User: The target is glutathione peroxidase, with this sequence: MTEPETTPPVETVAAGDVPPDHLAINPRSPHFDAEKLRRGIGIRFKGVVRNNVEEYCISEGWVRVQAGRTTDRKGNPLTLKLTGPVEAWYEDLGENPPVAKI
The starting nanobody, numbered sequentially along its chain, is: QVQLVESGGGLVQAGGSLRLSCAASGSISSINIMGWYRQAPGKERELVAAITSDGNTYYADSVKGRFTISRDNAKNTVYLQMNSLKPEDTAVYYCNFKEYTDYGGDLDQEDYWGKGTPVTVSS

Model: Every structure and outcome here is predicted, and none rests on a binding measurement.

User: What does A50→V + D102→K do to the nanobody?

Model: In the parent, A50 in CDR2 grazes target L78, and D102 in CDR3 forms a salt bridge with target R50. The variant ranks far lower, with no reliable pose. Lysine may repel the arginine, but the valine could also contribute.

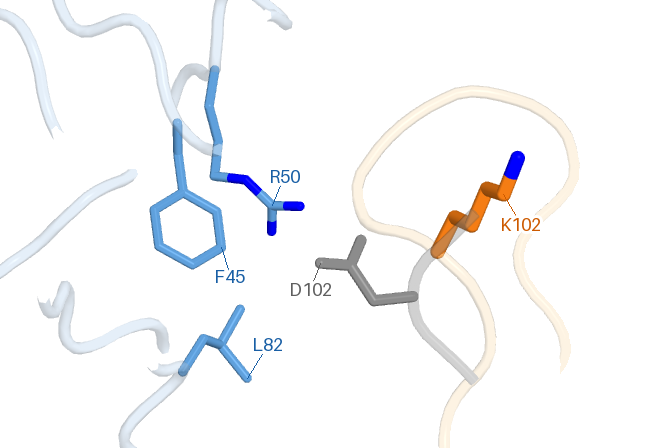
D102→K overlaid on the parent's pose near target R50, with the old side chain gray, the new one orange and target residues blue. These views use one predicted model apiece and draw its polar contacts as dashes; the text follows the consensus of the predictions, so the two can differ.

User: What about N56→M?

Model: N56 in CDR2 lightly touches target R64 and T79. The variant scores below the parent. Methionine rests against target G68 and the binder sits differently, perhaps in an arrangement that suits its other residues less.

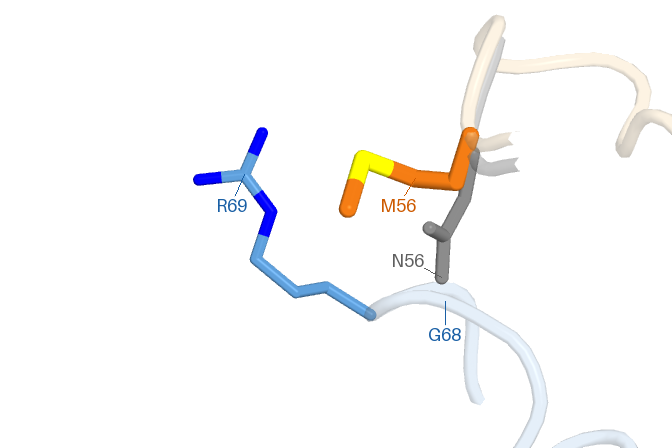
N56→M near target G68 and R69, with the parent overlaid on the new pose.

User: And I31→D + D54→K?

Model: I31 in CDR1 lies against target L80 and L82, while D54 in CDR2 pairs with target R64 and contacts K81. The modelled interface deteriorates sharply, leaving no dependable pose. Both a charge beside leucines and a lysine beside basic residues are plausible causes.

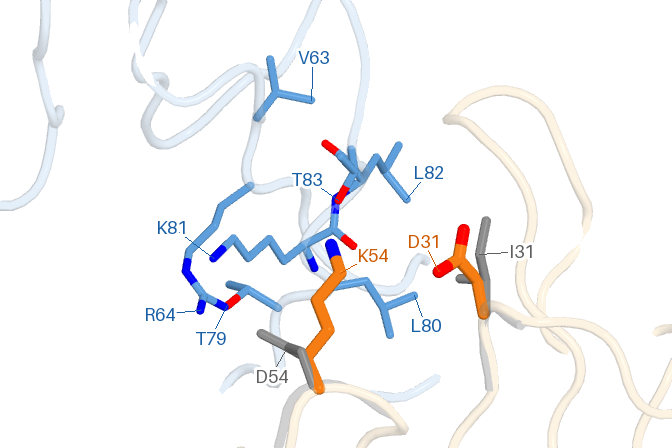
I31→D + D54→K on the parent's pose, near target R64, L80, K81 and L82.

User: How does D54→Y + K98→T fare?

Model: D54 has its salt bridge to target R64, and K98 in CDR3 brushes target T70. This variant ranks much worse and cannot be placed confidently. Tyrosine may be too bulky there, though the mutations cannot be separated.

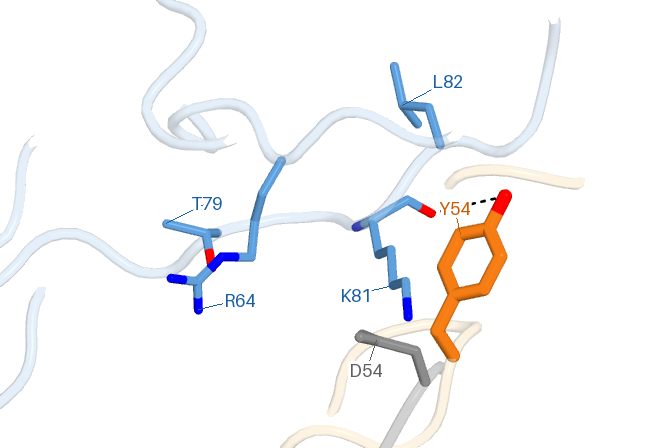
D54→Y beside target R64 and K81.

User: What happens with T52→I + Y58→T?

Model: Both are in CDR2, where T52 meets target L80 and Y58 leans on target loop residues D72 and N76. The result is far inferior by the score, with an uncertain pose. Threonine may be too short to reach the loop, or isoleucine may crowd the strand.

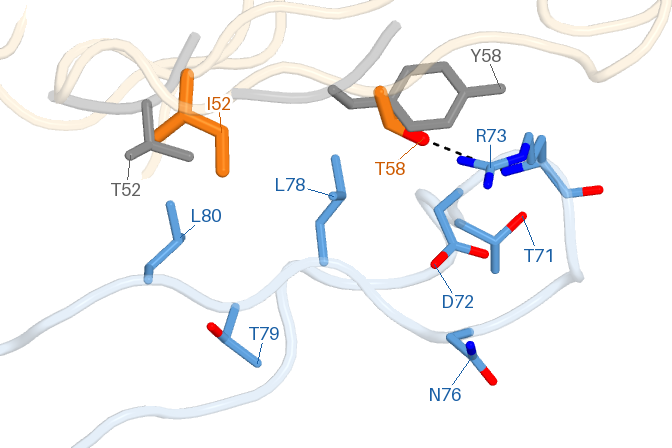
T52→I + Y58→T near target D72, N76 and L80.

User: And Y100→R + L107→N?

Model: In CDR3, Y100 covers target A67 and L80, and L107 sits against target V65 and L82. The variant scores far below the parent, and no trustworthy pose emerges. These more polar replacements probably suit the hydrophobic patch poorly.

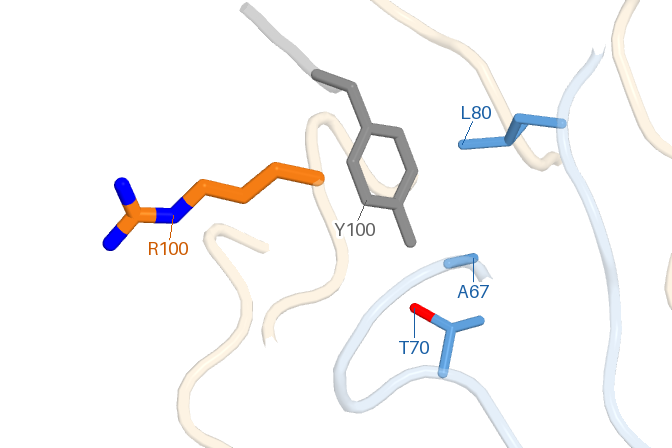
Y100→R on the parent's pose, near target A67 and L80.

User: What does D102→L + L107→M give?

Model: D102 pairs with target R50, and L107 contacts target V65 and L82. The modelled interface deteriorates greatly, with no clear placement. Leucine cannot hydrogen-bond to the arginine, which may matter, but methionine could also fit badly.

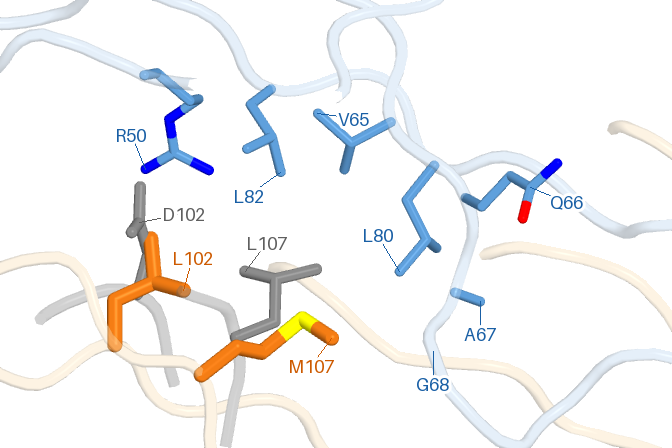
D102→L + L107→M on the parent's pose, near target R50, V65 and L82.

User: What about K98→Y?

Model: K98 only skims target T70. This mutation ranks far lower and leaves the pose unresolved. So faint a contact does not explain the drop, though the ring might crowd the target or disturb CDR3.

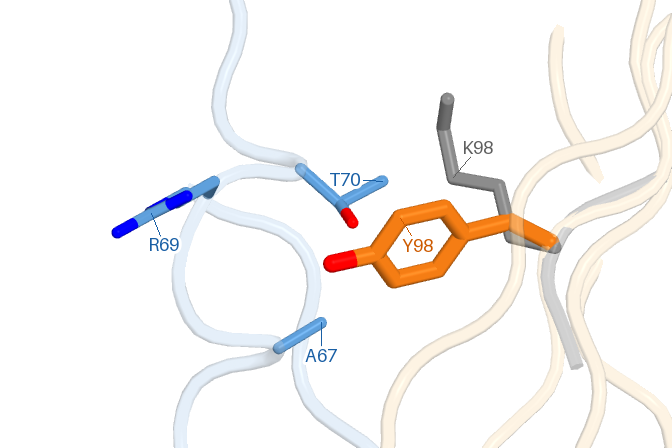
K98→Y on the parent's pose, near target A67, R69 and T70.

User: And D54→A + T57→P?

Model: D54 engages target R64 and K81, while T57 has no lasting target contact. The variant is much inferior by the score and lacks a reliable pose. Alanine gives up a polar side chain and proline may reshape CDR2, so either could be responsible.

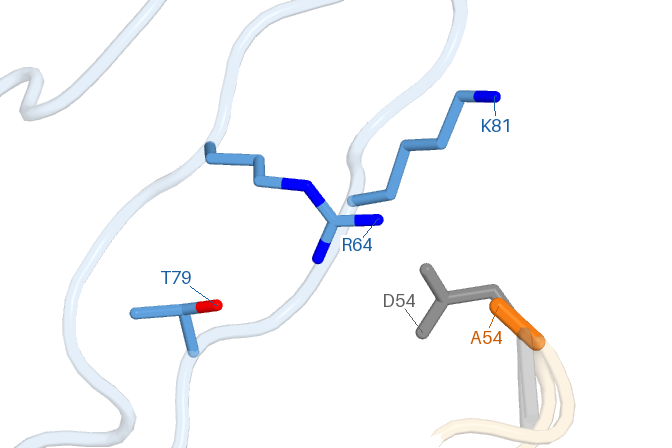
D54→A on the parent's pose, near target R64 and K81.

User: How does I31→L + G105→S compare?

Model: I31 touches target L80 and L82, and G105 in CDR3 grazes target V48 and R50. The variant ranks about level with the parent and is not kept. Leucine retains target L82, while serine adds a faint contact with target V49. Both changes seem mild enough to be tolerated.

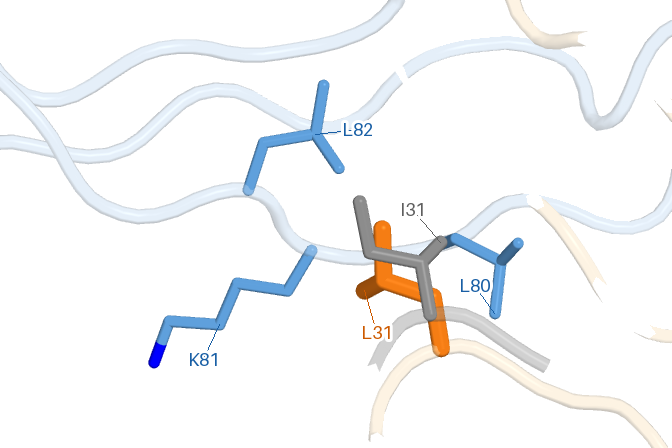
I31→L beside target L80 and L82.

User: What does Y100→R do alone?

Model: Y100 rests on target A67 and L80. The variant ranks far worse, without a credible pose. This mutation is therefore damaging by itself, probably because a charged chain replaces a ring on a nonpolar surface.

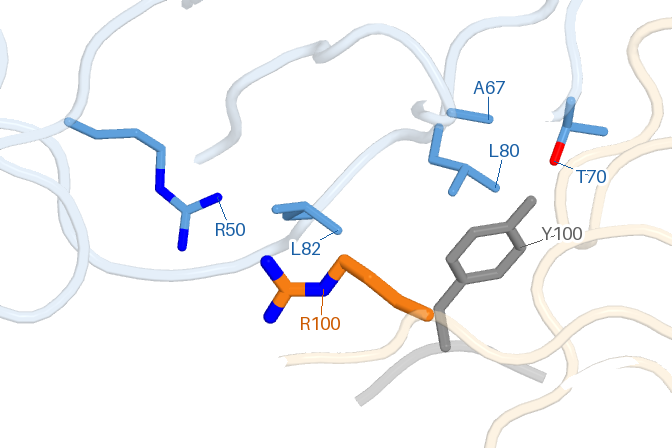
Y100→R on the parent's pose, near target R50, A67 and L80.

User: And T52→I + L107→F?

Model: T52 contacts target L80, and L107 meets target V65 and L82. The pair scores far below the parent, and its placement is uncertain. Both side chains grow, so crowding at either site is possible.

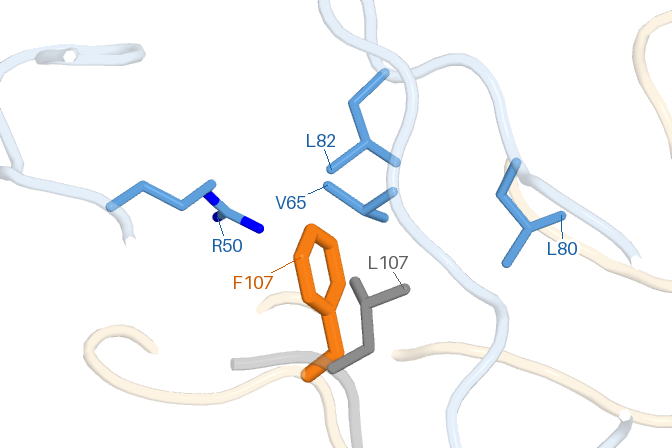
L107→F on the parent's pose, near target V65 and L82.

User: What about D102→F + G105→D?

Model: D102 pairs with target R50, and G105 brushes target V48 and R50. The modelled interface deteriorates severely, with no dependable pose. Position 102 may need a polar group that a nearby aspartate cannot replace, or that aspartate may itself do harm.

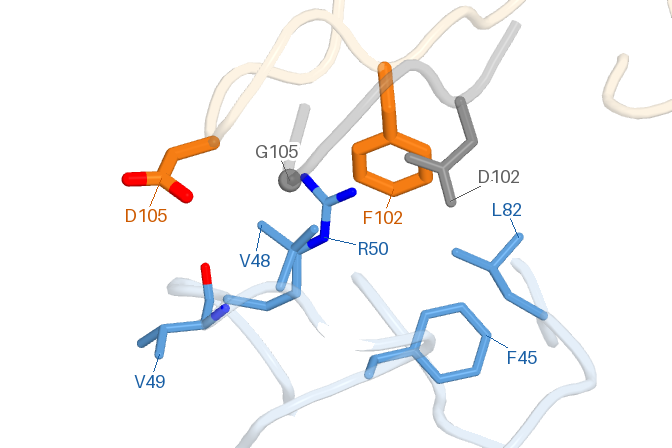
D102→F + G105→D near target V48, V49 and R50.

User: How does N56→M + Y58→M fare?

Model: N56 skims target R64 and T79, and Y58 lies against target D72 and N76. This variant ranks higher and becomes the parent. M56 now contacts target L78 and T79, while M58 settles along target T70, T71, D72 and L78. Since N56→M alone ranks lower, the gain appears to need Y58→M, by itself or in combination. Flexible methionine may follow the target loop better than a rigid ring.

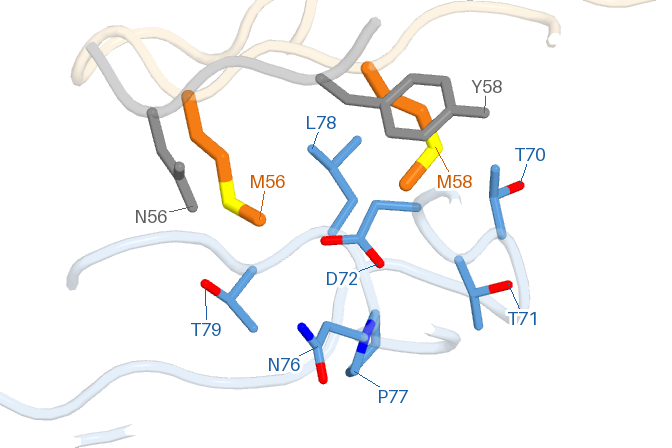
N56→M + Y58→M near target T70, T71, D72, L78 and T79.

User: What does I31→L + Q109→E do to that parent?

Model: I31 sits against target L80 and L82, and Q109 in CDR3 makes no stable target contact. The modelled interface improves, and both mutations carry forward. L31 keeps target L82, and E109 just reaches target G68. Elsewhere, the backbone of binder G105 hydrogen-bonds to target R50, and target L80 gains contact with binder L107 while losing binder I33. A small resettling may explain the gain, but neither mutation can take sole credit.

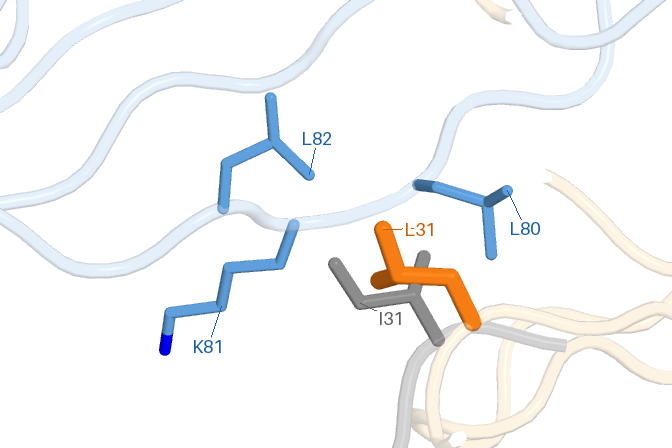
I31→L beside target L80, K81 and L82.

User: And D54→Q?

Model: D54 still forms its salt bridge with target R64. The variant scores above the parent and replaces it. Q54 lies along target L80 and K81 and hydrogen-bonds to the K81 backbone. Binder Y100 gains a hydrogen bond to the backbone of target G68, while the recently gained contacts of binder G105 and L107 disappear. The salt bridge is thus dispensable here, perhaps because glutamine has the reach and the amide group to engage the strand's backbone instead.

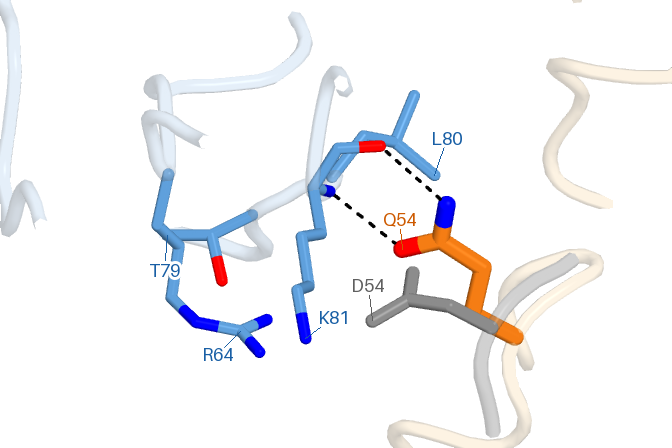
D54→Q near target R64, L80 and K81.

User: What happens with M56→N + L107→Y?

Model: M56 contacts target L78 and T79, and L107 contacts target V65 and L82. The variant ranks much lower. N56 keeps only target L78, and Y107 merely grazes target G68. Binder L31 also loses target L82, and binder Y100 loses its hydrogen bond. Tyrosine may not fit the leucine's hydrophobic site, although the shorter residue at 56 may cost something too.

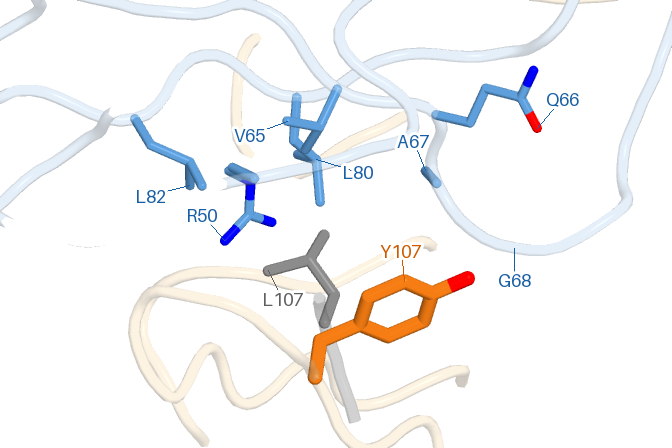
L107→Y near target V65, G68 and L82.

User: What about I33→Y + L107→I?

Model: I33 in CDR1 rests on target L78, and L107 on target V65 and L82. The result is far inferior by the score. Y33 touches target A67 and L78, and I107 touches target R50 and L82. Binder D102 gains a salt bridge to target K46, and the backbone of binder G104 hydrogen-bonds to target R50. These gains leave the drop largely unexplained, though losing target V65 or accommodating the ring may be costly.

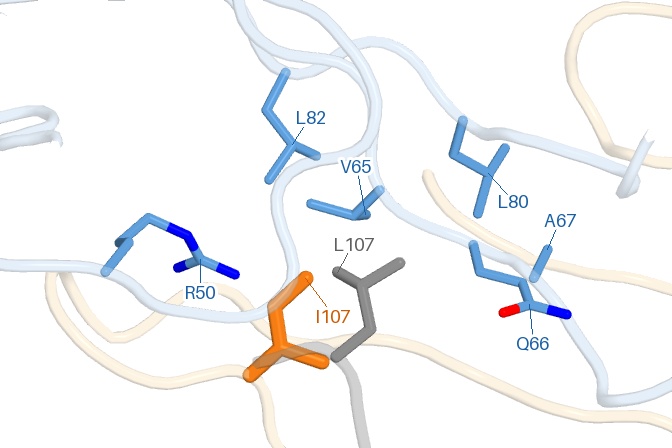
L107→I near target R50, V65 and L82.

User: And D102→N?

Model: D102 makes the salt bridge to target R50. The ranking is essentially unchanged, so the parent stays. N102 hydrogen-bonds to target R50 and contacts target L82, which suggests that a neutral polar partner can serve this arginine about as well as a charged one.

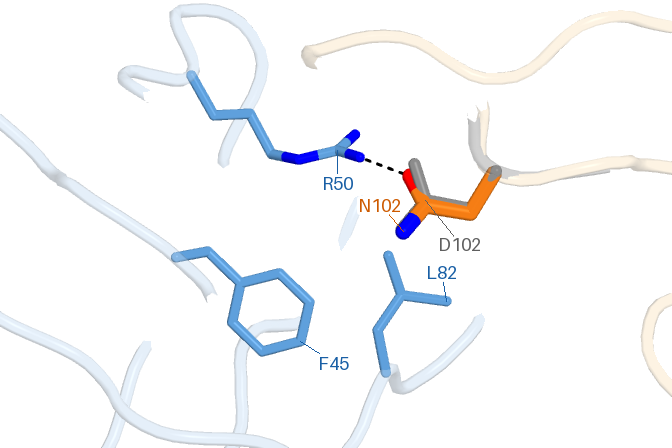
D102→N near target F45, R50 and L82.

User: Which design is best overall?

Model: It carries I31→L + D54→Q + N56→M + Y58→M + Q109→E, ranks far higher than the start, and has a confidently predicted interface.
Its sequence is: QVQLVESGGGLVQAGGSLRLSCAASGSISSLNIMGWYRQAPGKERELVAAITSQGMTMYADSVKGRFTISRDNAKNTVYLQMNSLKPEDTAVYYCNFKEYTDYGGDLDEEDYWGKGTPVTVSS

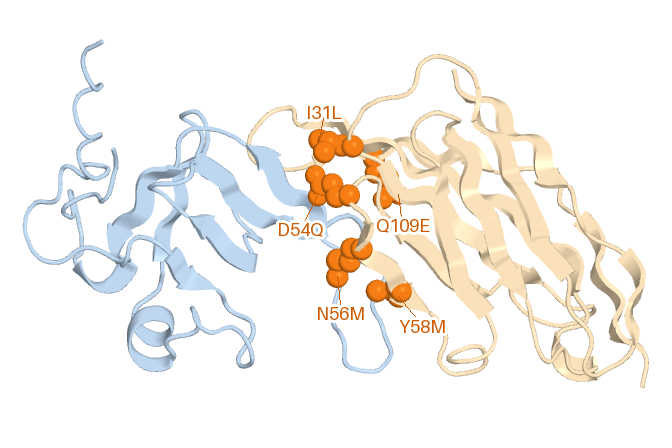
The final complex, with the target pale blue, the binder pale orange and side chains that differ from the start as orange spheres.

User: What does this target want from a binder?

Model: The predictions favor nonpolar cover over target V65, A67, L78, L80 and L82, supplied by binder L31, I33, T52, Y100 and L107. They also favor methionines together at binder 56 and 58, following the target from its T70 loop to T79. Around this core they favor polar partners: binder Q54 for the backbone of target K81, and aspartate or asparagine at binder 102 for target R50. In the best design, binder Y100 also bonds to the backbone of target G68, and framework D61 forms a salt bridge with target R73.

In the binder, the predictions disfavor arginine at 100, tyrosine at 98, and methionine at 56 without its partner at 58. Paired mutations give less certain warnings against charge at 31, isoleucine at 52, lysine, tyrosine or alanine at 54, basic or hydrophobic residues at 102, and replacing the leucine at 107.